Q: Which surface of this target does the antibody cover? The target is a HicA-family toxin from a type II toxin-antitoxin system, from a Deltaproteobacteria bacterium; the sequence may be one domain of it.
Target sequence: MCVQRASGNQWKEAVRAFEKAGFRILRRKGSHCLLYKEGGALLIIPVHCAELKIGLLKKEIKKAGLTVEQFKKLL
The binder is an antibody Fv, a VH paired with a VL, and it is the first incumbent.
Starting binder: VH: EVQLVQSGAEVKKPGESLKISCKGSGYSLTSLYIGWVRQMPGKGLEWMGIIYLGNSKTRYSPSFQGQVTISADKSISTAYLQWSSLKASDTAMYYCARHFNYFTFMEFWGQGTLVTVSS VL: DIQMTQSPSSLSASVGDRVTITCRASQSIDMSLNWYQQKPGKAPKLLIYAGMFEYSGVPSRFSGSGSGTDFTLTISSLQPEDFATYYCQQNSSSPLTFGQGTKVEVK

Predicted complex (target, then binder):
Amino acid sequence: MCVQRASGNQWKEAVRAFEKAGFRILRRKGSHCLLYKEGGALLIIPVHCAELKIGLLKKEIKKAGLTVEQFKKLL
Amino acid sequence: EVQLVQSGAEVKKPGESLKISCKGSGYSLTSLYIGWVRQMPGKGLEWMGIIYLGNSKTRYSPSFQGQVTISADKSISTAYLQWSSLKASDTAMYYCARHFNYFTFMEFWGQGTLVTVSS
Amino acid sequence: DIQMTQSPSSLSASVGDRVTITCRASQSIDMSLNWYQQKPGKAPKLLIYAGMFEYSGVPSRFSGSGSGTDFTLTISSLQPEDFATYYCQQNSSSPLTFGQGTKVEVK
């Protein structure tokens, strides 16, 4: 459901939420963006993807040290 | 620049103990994750485990759990790999490497420590 | 454990050749795949991380692609210093595992 009407902004909103959690964009290449937090995880976010897979987002949220609820509050 | 310098080559007999070291140097590294990798003669690379020097928390590959001890002394930025009783099958090159973060790529590698175990 | 299978185990090539090495994971690892180069008597050296990102100082002739279970390392024009053994390695789950290696030899 959450991926059916995805605009080109879902990945930007996710990146912004992770930035609020202290991550920075480390590098972007093609359709992927790497985020990093000092002493924290390396996150790999698909960009320009209308279908941000829920399983991938949940995995990246967990790698960031967040619950899904905590992440939603940053959106 | 981060550098990892390992202790020198060892020639040992079966049953002997051994502790080899991996010392990090360079600019301040507050989050230092050191992994150990075995390479048996003529064979590929095998990840053995990882330690965070900040709190000595370790994770072992199941193949090496109970076979070796990974430890650290953060005051001198040093990780250790230790055997209580060496076997001939422990003959190998042992590398330490700094992981970029907990389960990430290994970006800096030590020069390796050759361990030879023979009667 | 996630098994990593490289193909081929070895290959012979000439300077200037395009070389392709593949790596297959026993289950999806998304983009959590790294490539290393190792020359005889030397420590491995990181080439590619996160499936496709060249590490600092790695020549542009090296590229990585793929996601999920199938990954490729490509050397667009083989140079004399590229004769070595190449390893893929997954970091999707513990234990971290390497492929068995691909030796690139002079034809």

A: It covers a strand-rich face, running roughly from Arg27 to Ile44 of the target, plus one side of a helix carrying Leu56, Lys59, Glu60 and Lys63. The face mixes greasy residues (Leu34, Tyr36, Leu42, Ile44) with basic ones (Arg27, Lys29, Lys59, Lys63). All structures and all verdicts on binding here are computed, judged from modelled complexes and how their interfaces score; nothing is measured. H: and L: mark the binder's heavy and light chains, each numbered straight along its sequence.

Q: What holds the starting complex together?

A: In the model, H:Phe100 and H:Phe105 in CDR-H3 pack on target Tyr36 and Leu42. In CDR-L2, L:Phe53 lies over target Arg27, Lys29, His32 and Leu34, while L:Glu54 forms salt bridges with Arg27 and Lys29. L:Asp30 in CDR-L1 pairs with target Lys59.

Q: Start with H:Tyr33Phe in CDR-H1. What does losing that hydroxyl do?

A: The tyrosine makes only slight contact with target Gly39. The mutant is predicted to bind about as tightly as the incumbent, which stays. The phenylalanine has no steady contact with the target, so little seems to have been at stake.

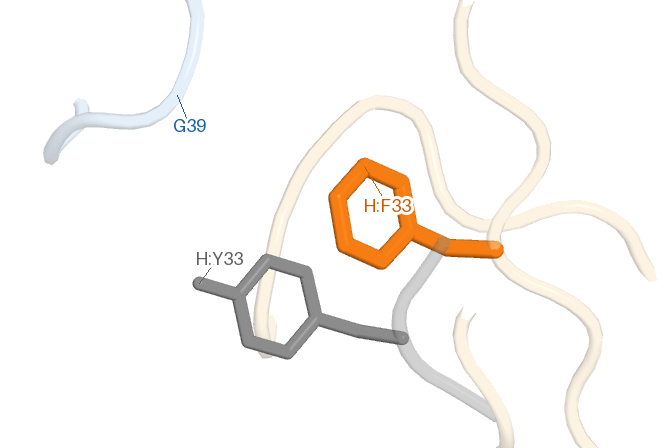
Close-up of H:Tyr33Phe near target Gly39, with the old side chain in gray, the new one in orange and the target residue in blue. In every panel, a dashed line is a polar contact in that particular model; the text goes by what most predictions agree on, which may be fewer bonds.

Q: Next, H:Phe100Leu/L:Glu54Gln. One swap trims an aromatic ring in CDR-H3; the other removes a charge in CDR-L2. What follows?

A: H:Phe100 packs on target Tyr36. L:Glu54 has salt bridges with Arg27 and Lys29, and its backbone also hydrogen-bonds to Arg27. The double mutant is predicted to bind much more weakly, and the incumbent stays. The model settles on no trustworthy arrangement, so there are no new contacts to read. Losing a negative charge beside two basic residues is a plausible cause, but the leucine could share the blame.

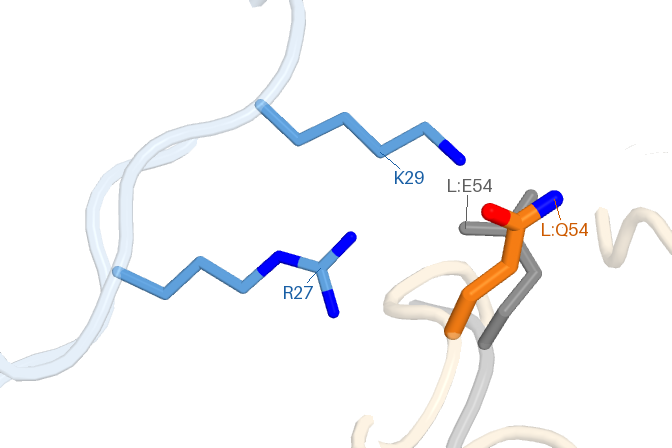
Close-up of L:Glu54Gln with target Arg27 and Lys29.

Q: And H:Phe105Trp/L:Phe53Asp, a larger ring in CDR-H3 and an acid in CDR-L2?

A: H:Phe105 packs on target Leu42, and L:Phe53 covers Arg27, Lys29, His32 and Leu34. Predicted binding is again much weaker, so the incumbent holds. With no reliable pose, the damage can't be divided between the swaps. Aspartate might seem suited to basic neighbours, but it gives up the broad, greasy ring, which may matter more.

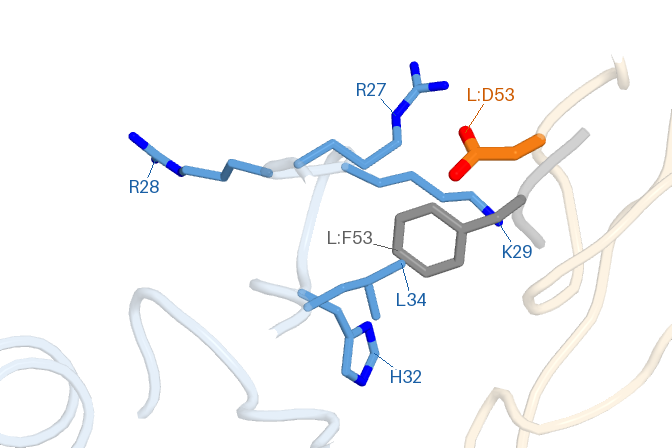
Close-up of L:Phe53Asp with target Arg27, Arg28, Lys29, His32 and Leu34.

Q: What about L:Tyr49Arg/L:Glu54Val? The first position is framework, the second CDR-L2.

A: L:Tyr49 packs on target Leu34, and L:Glu54 makes the acidic contacts already described. This mutant, too, is predicted to bind much more weakly and is dropped. Its pose is not dependable. Together the swaps add a positive charge and delete a negative one near target Arg27 and Lys29, so repulsion is a likely factor, though neither swap is tested alone.

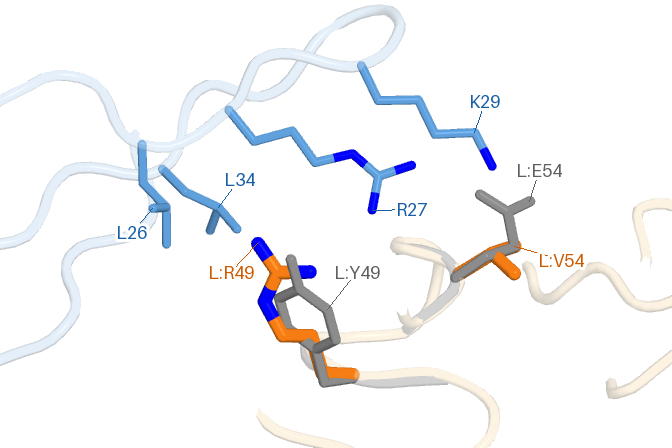
L:Tyr49Arg/L:Glu54Val laid onto the earlier design's pose, with target Leu26, Arg27, Lys29 and Leu34.

Q: Now H:Asn101Ala/L:Ser32Tyr: a smaller side chain in CDR-H3, a much larger one in CDR-L1?

A: The H:Asn101 side chain hydrogen-bonds to the backbone of target Gly40; L:Ser32 has no steady contact. The pair is predicted to bind more tightly and becomes the incumbent. H:Ala101 now packs on target Tyr36. L:Tyr32 reaches Ile44, Lys59, Glu60 and Lys63, with side-chain hydrogen bonds to Glu60 and to the backbone of Ile44. L:Ser92 also gains a hydrogen bond to Lys59. The added contact area may help, but the gain belongs to the pair.

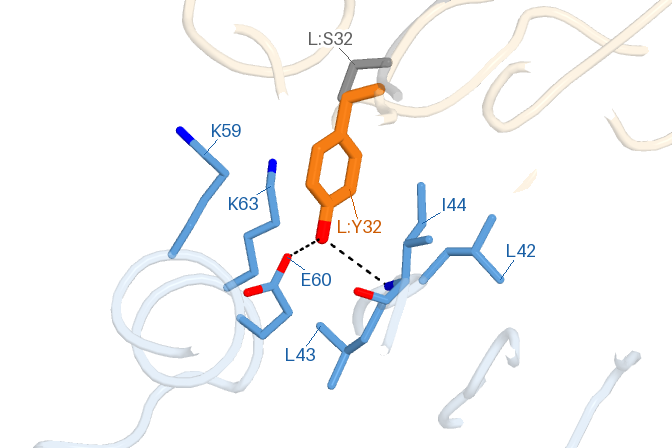
Close-up of L:Ser32Tyr with target Leu42, Leu43, Ile44, Lys59, Glu60 and Lys63.

Q: On that new incumbent, L:Tyr49Val/L:Asn91Pro?

A: L:Tyr49 now hydrogen-bonds to target Arg27 as well as packing on Leu34. L:Asn91, in CDR-L3, uses its backbone to hydrogen-bond to Lys63. The mutant is predicted to bind more weakly, so the incumbent stays. Valine makes only light contact with Leu34 and Leu42, and the proline has no steady contact. Valine lacks both the ring and the hydroxyl, while proline lacks a backbone NH; either could contribute.

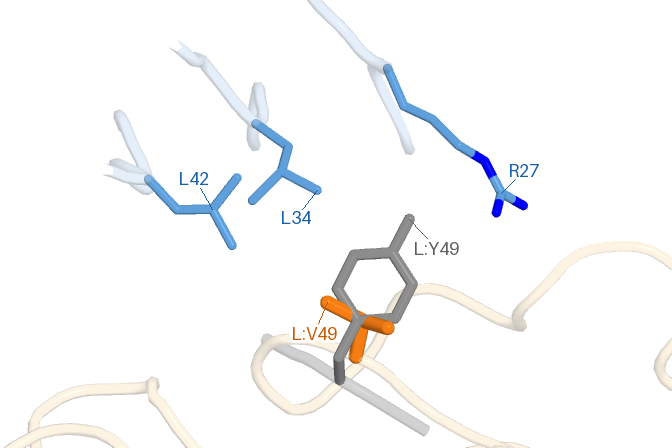
Close-up of L:Tyr49Val with target Arg27, Leu34 and Leu42.

Q: Does L:Tyr49Ala, on its own, say more?

A: It puts the same Arg27 hydrogen bond and Leu34 packing at stake, with nothing else changed. Predicted binding is weaker, and the incumbent remains. Alanine has no steady contact with the target, which suggests that the tyrosine's own side chain is worth keeping.

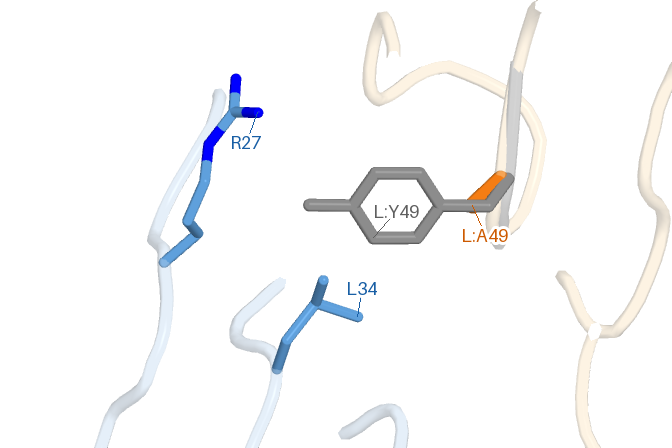
Close-up of L:Tyr49Ala with target Arg27 and Leu34.

Q: Back to CDR-L1: L:Tyr32Gln?

A: The tyrosine packs on target Ile44, Lys59, Glu60 and Lys63 and makes two side-chain hydrogen bonds. Even so, the mutant is predicted to bind about as tightly as the incumbent, which is kept. Glutamine only grazes Ile44, Glu60 and Lys63, and backbone hydrogen bonds from L:Asn91 and L:Ser92 to Lys63 disappear. The contacts don't explain why so much can be lost at so little predicted cost.

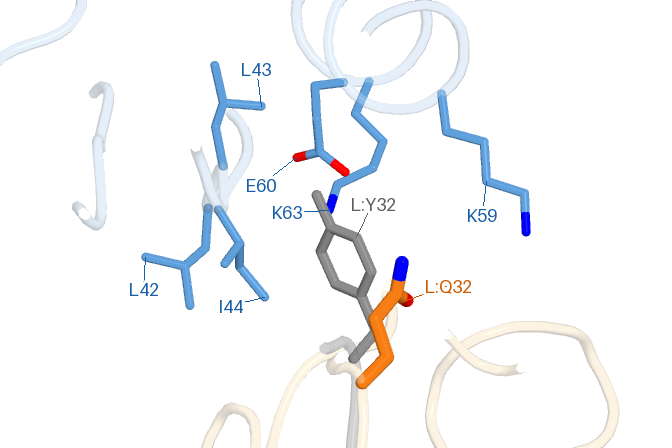
Close-up of L:Tyr32Gln with target Leu42, Leu43, Ile44, Lys59, Glu60 and Lys63.

Q: L:Tyr49Lys keeps some length but swaps the ring for a charge. How does it do?

A: The tyrosine's contacts with target Arg27 and Leu34 are again what is at risk. The mutant is predicted to bind more weakly, leaving the incumbent in place. Lysine only skims Leu34. Its positive charge near Arg27 is unlikely to help, but uncharged alanine also loses ground, so the missing tyrosine contacts are the broader explanation.

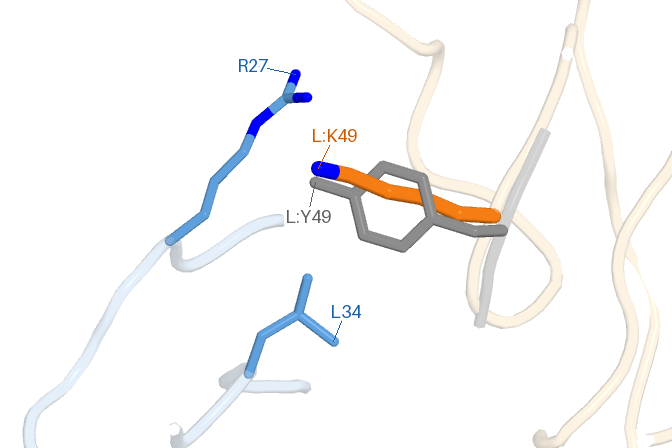
Close-up of L:Tyr49Lys with target Arg27 and Leu34.

Q: L:Tyr49Arg/L:Phe53Tyr: arginine at the framework position, and a hydroxyl added to the CDR-L2 ring?

A: L:Phe53 packs on target Arg27, Arg28, Lys29, His32 and Leu34, next to L:Tyr49's contacts. The double mutant is predicted to bind much more weakly, and the incumbent stands. No convincing pose emerges. A positive charge near Arg27 is a likely problem; whether tyrosine alone would be tolerated at 53 remains unknown.

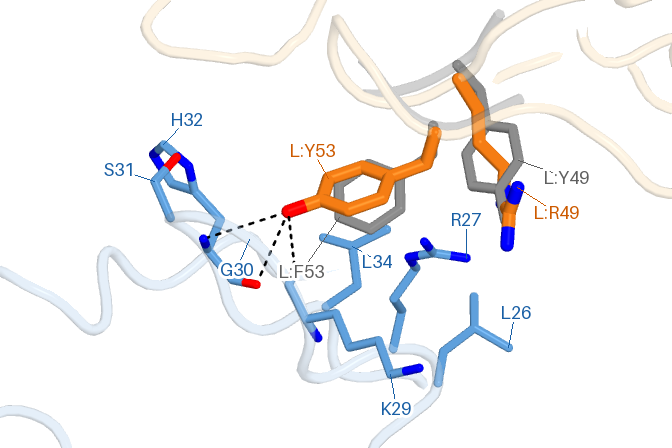
Close-up of L:Tyr49Arg/L:Phe53Tyr with target Leu26, Arg27, Lys29, Gly30, Ser31, His32 and Leu34.

Q: And L:Tyr49Gly/L:Phe53Met, which removes both rings?

A: The same two sets of contacts are exposed. Predicted binding is much weaker, so the incumbent keeps its place. The model is too uncertain to show what replaces them. Losing two aromatic side chains from adjoining spots probably strips away much of the packing, but the shares can't be separated.

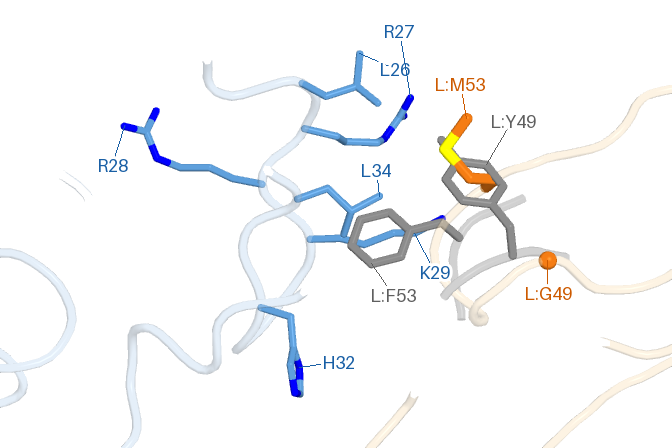
Close-up of L:Tyr49Gly/L:Phe53Met with target Leu26, Arg27, Arg28, Lys29, His32 and Leu34.

Q: Would a neutral polar side chain serve, as in L:Tyr49Gln?

A: Glutamine can still hydrogen-bond but has no ring to lay on target Leu34. The mutant is predicted to bind more weakly than the incumbent, which stays. Only faint contact with Arg27 and Leu34 remains, suggesting that polarity alone doesn't replace tyrosine.

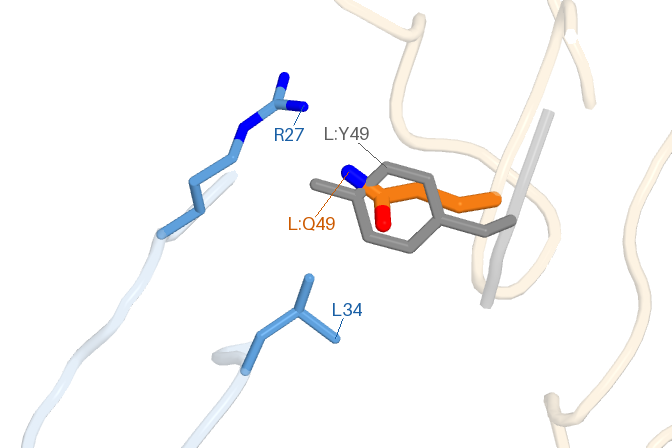
Close-up of L:Tyr49Gln with target Arg27 and Leu34.

Q: Return to CDR-H1 with a bigger ring, H:Tyr33Trp?

A: The tyrosine still has only marginal contact with target Gly39. Predicted binding is essentially unchanged, and the incumbent is retained. Tryptophan touches Gly39 just as lightly, so its extra size appears to find little to pack against.

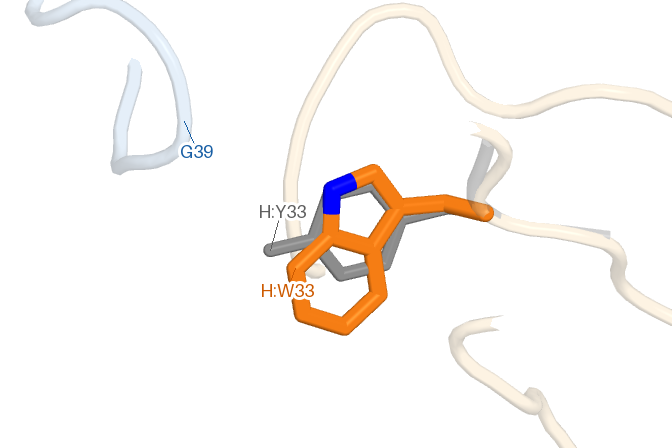
Close-up of H:Tyr33Trp with target Gly39.

Q: In CDR-L3, what does L:Ser92Asp do?

A: The serine side chain hydrogen-bonds to target Lys59, and its backbone hydrogen-bonds to Lys63. The mutant is predicted to bind more tightly and is the new incumbent. Aspartate forms salt bridges with both lysines and keeps the backbone bond. A negative charge between two positive ones is the likely reason, and here a single swap carries the gain.

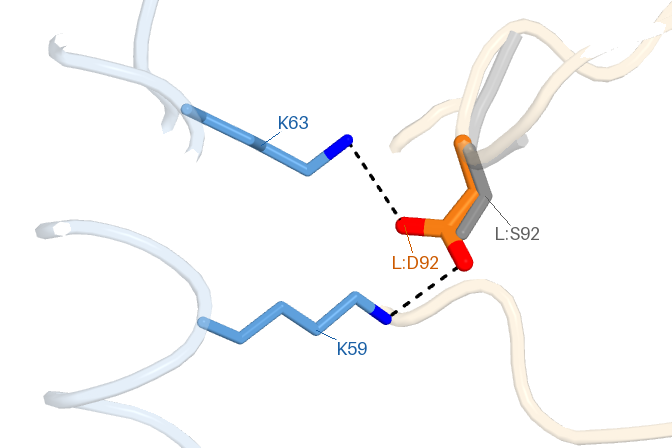
Close-up of L:Ser92Asp with target Lys59 and Lys63.

Q: On this incumbent, L:Phe53Gln by itself?

A: L:Phe53 packs on target Arg27, Lys29 and Leu34. The mutant is predicted to bind much more weakly, so the incumbent stays. Glutamine keeps only Arg27, and neighbouring L:Met52 loses its contacts with Lys29. The likely cause is the loss of a large hydrophobic ring, this time with no second swap to confuse matters.

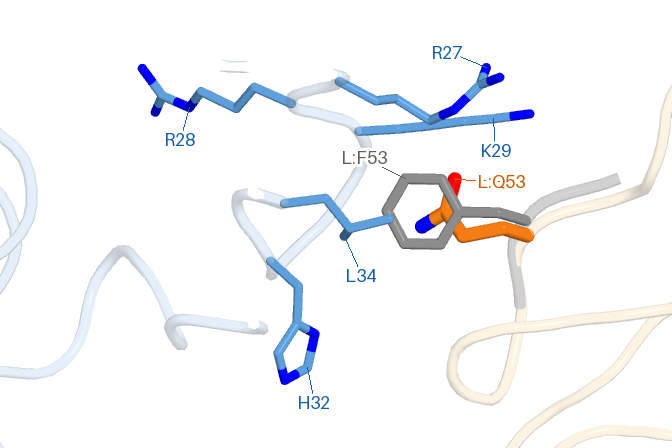
Close-up of L:Phe53Gln with target Arg27, Arg28, Lys29, His32 and Leu34.

Q: H:Thr104Ser removes one methyl group in CDR-H3. Does it matter?

A: The threonine packs on target Leu42. The mutant is predicted to bind more tightly and takes over as incumbent. Yet serine makes less contact with Leu42, not more, so the visible contacts don't account for the improvement.

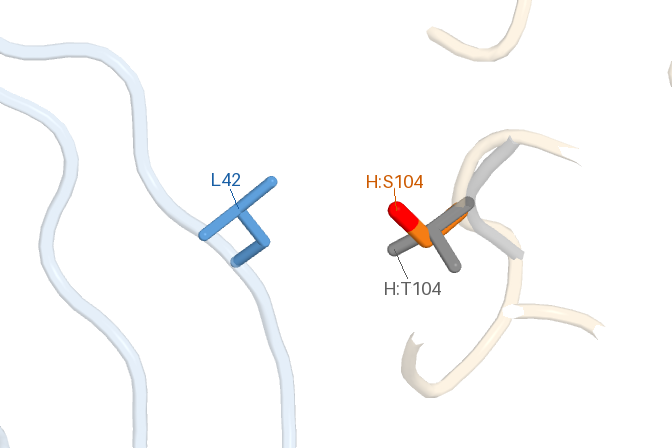
Close-up of H:Thr104Ser with target Leu42.

Q: And H:Phe103Tyr, its neighbour in CDR-H3?

A: The phenylalanine has no steady contact with the target. The mutant is predicted to bind about as tightly, and the incumbent is unchanged. Tyrosine finds no steady contact either, which fits a position facing away from the interface.

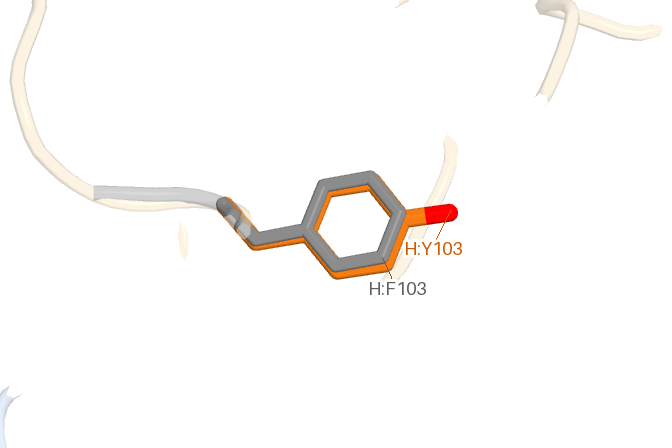
Close-up of H:Phe103Tyr, with no target residue close enough to be drawn.

Q: Which design stands at the end?

A: The incumbent carrying H:Asn101Ala/H:Thr104Ser/L:Ser32Tyr/L:Ser92Asp. It is predicted to bind much more tightly than the starting design, though whether it really binds is unknown.
Final binder: VH: EVQLVQSGAEVKKPGESLKISCKGSGYSLTSLYIGWVRQMPGKGLEWMGIIYLGNSKTRYSPSFQGQVTISADKSISTAYLQWSSLKASDTAMYYCARHFAYFSFMEFWGQGTLVTVSS VL: DIQMTQSPSSLSASVGDRVTITCRASQSIDMYLNWYQQKPGKAPKLLIYAGMFEYSGVPSRFSGSGSGTDFTLTISSLQPEDFATYYCQQNDSSPLTFGQGTKVEVK

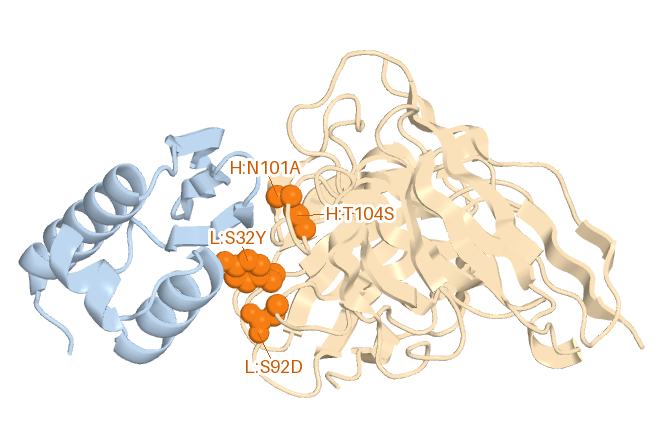
The whole final complex, with the target in pale blue, the binder in pale orange and the side chains that differ from the start as orange spheres.

Q: So what does this target want from a binder?

A: The predictions favor a large hydrophobic ring at L:53, over target Arg27, Lys29 and Leu34. Glutamine alone is very costly there; aspartate, tyrosine and methionine fail only in company, so their own effects stay open. They also favor tyrosine at L:49, which pairs packing on Leu34 with a hydrogen bond to Arg27. Alanine, lysine and glutamine each weaken predicted binding, and the pairs containing valine, arginine or glycine do too.

Acids suit the basic patches. L:Asp92 bridges target Lys59 and Lys63, with the clearest single-swap gain. L:Glu54 faces Arg27 and Lys29, and keeping it looks prudent, though both of its replacements were tested alongside other swaps. The same caution covers H:Phe100 and H:Phe105, whose rings pack on the greasy patch around Tyr36 and Leu42.

Small side chains are favored at H:101 and H:104, but alanine's share of its joint gain is unproven and serine's benefit is unexplained. L:32 accepts tyrosine or glutamine about equally, H:33 takes any of three aromatics, and H:103 takes phenylalanine or tyrosine. The main things to avoid are losing the rings at L:49 and L:53 and, more tentatively, placing positive charge beside Arg27.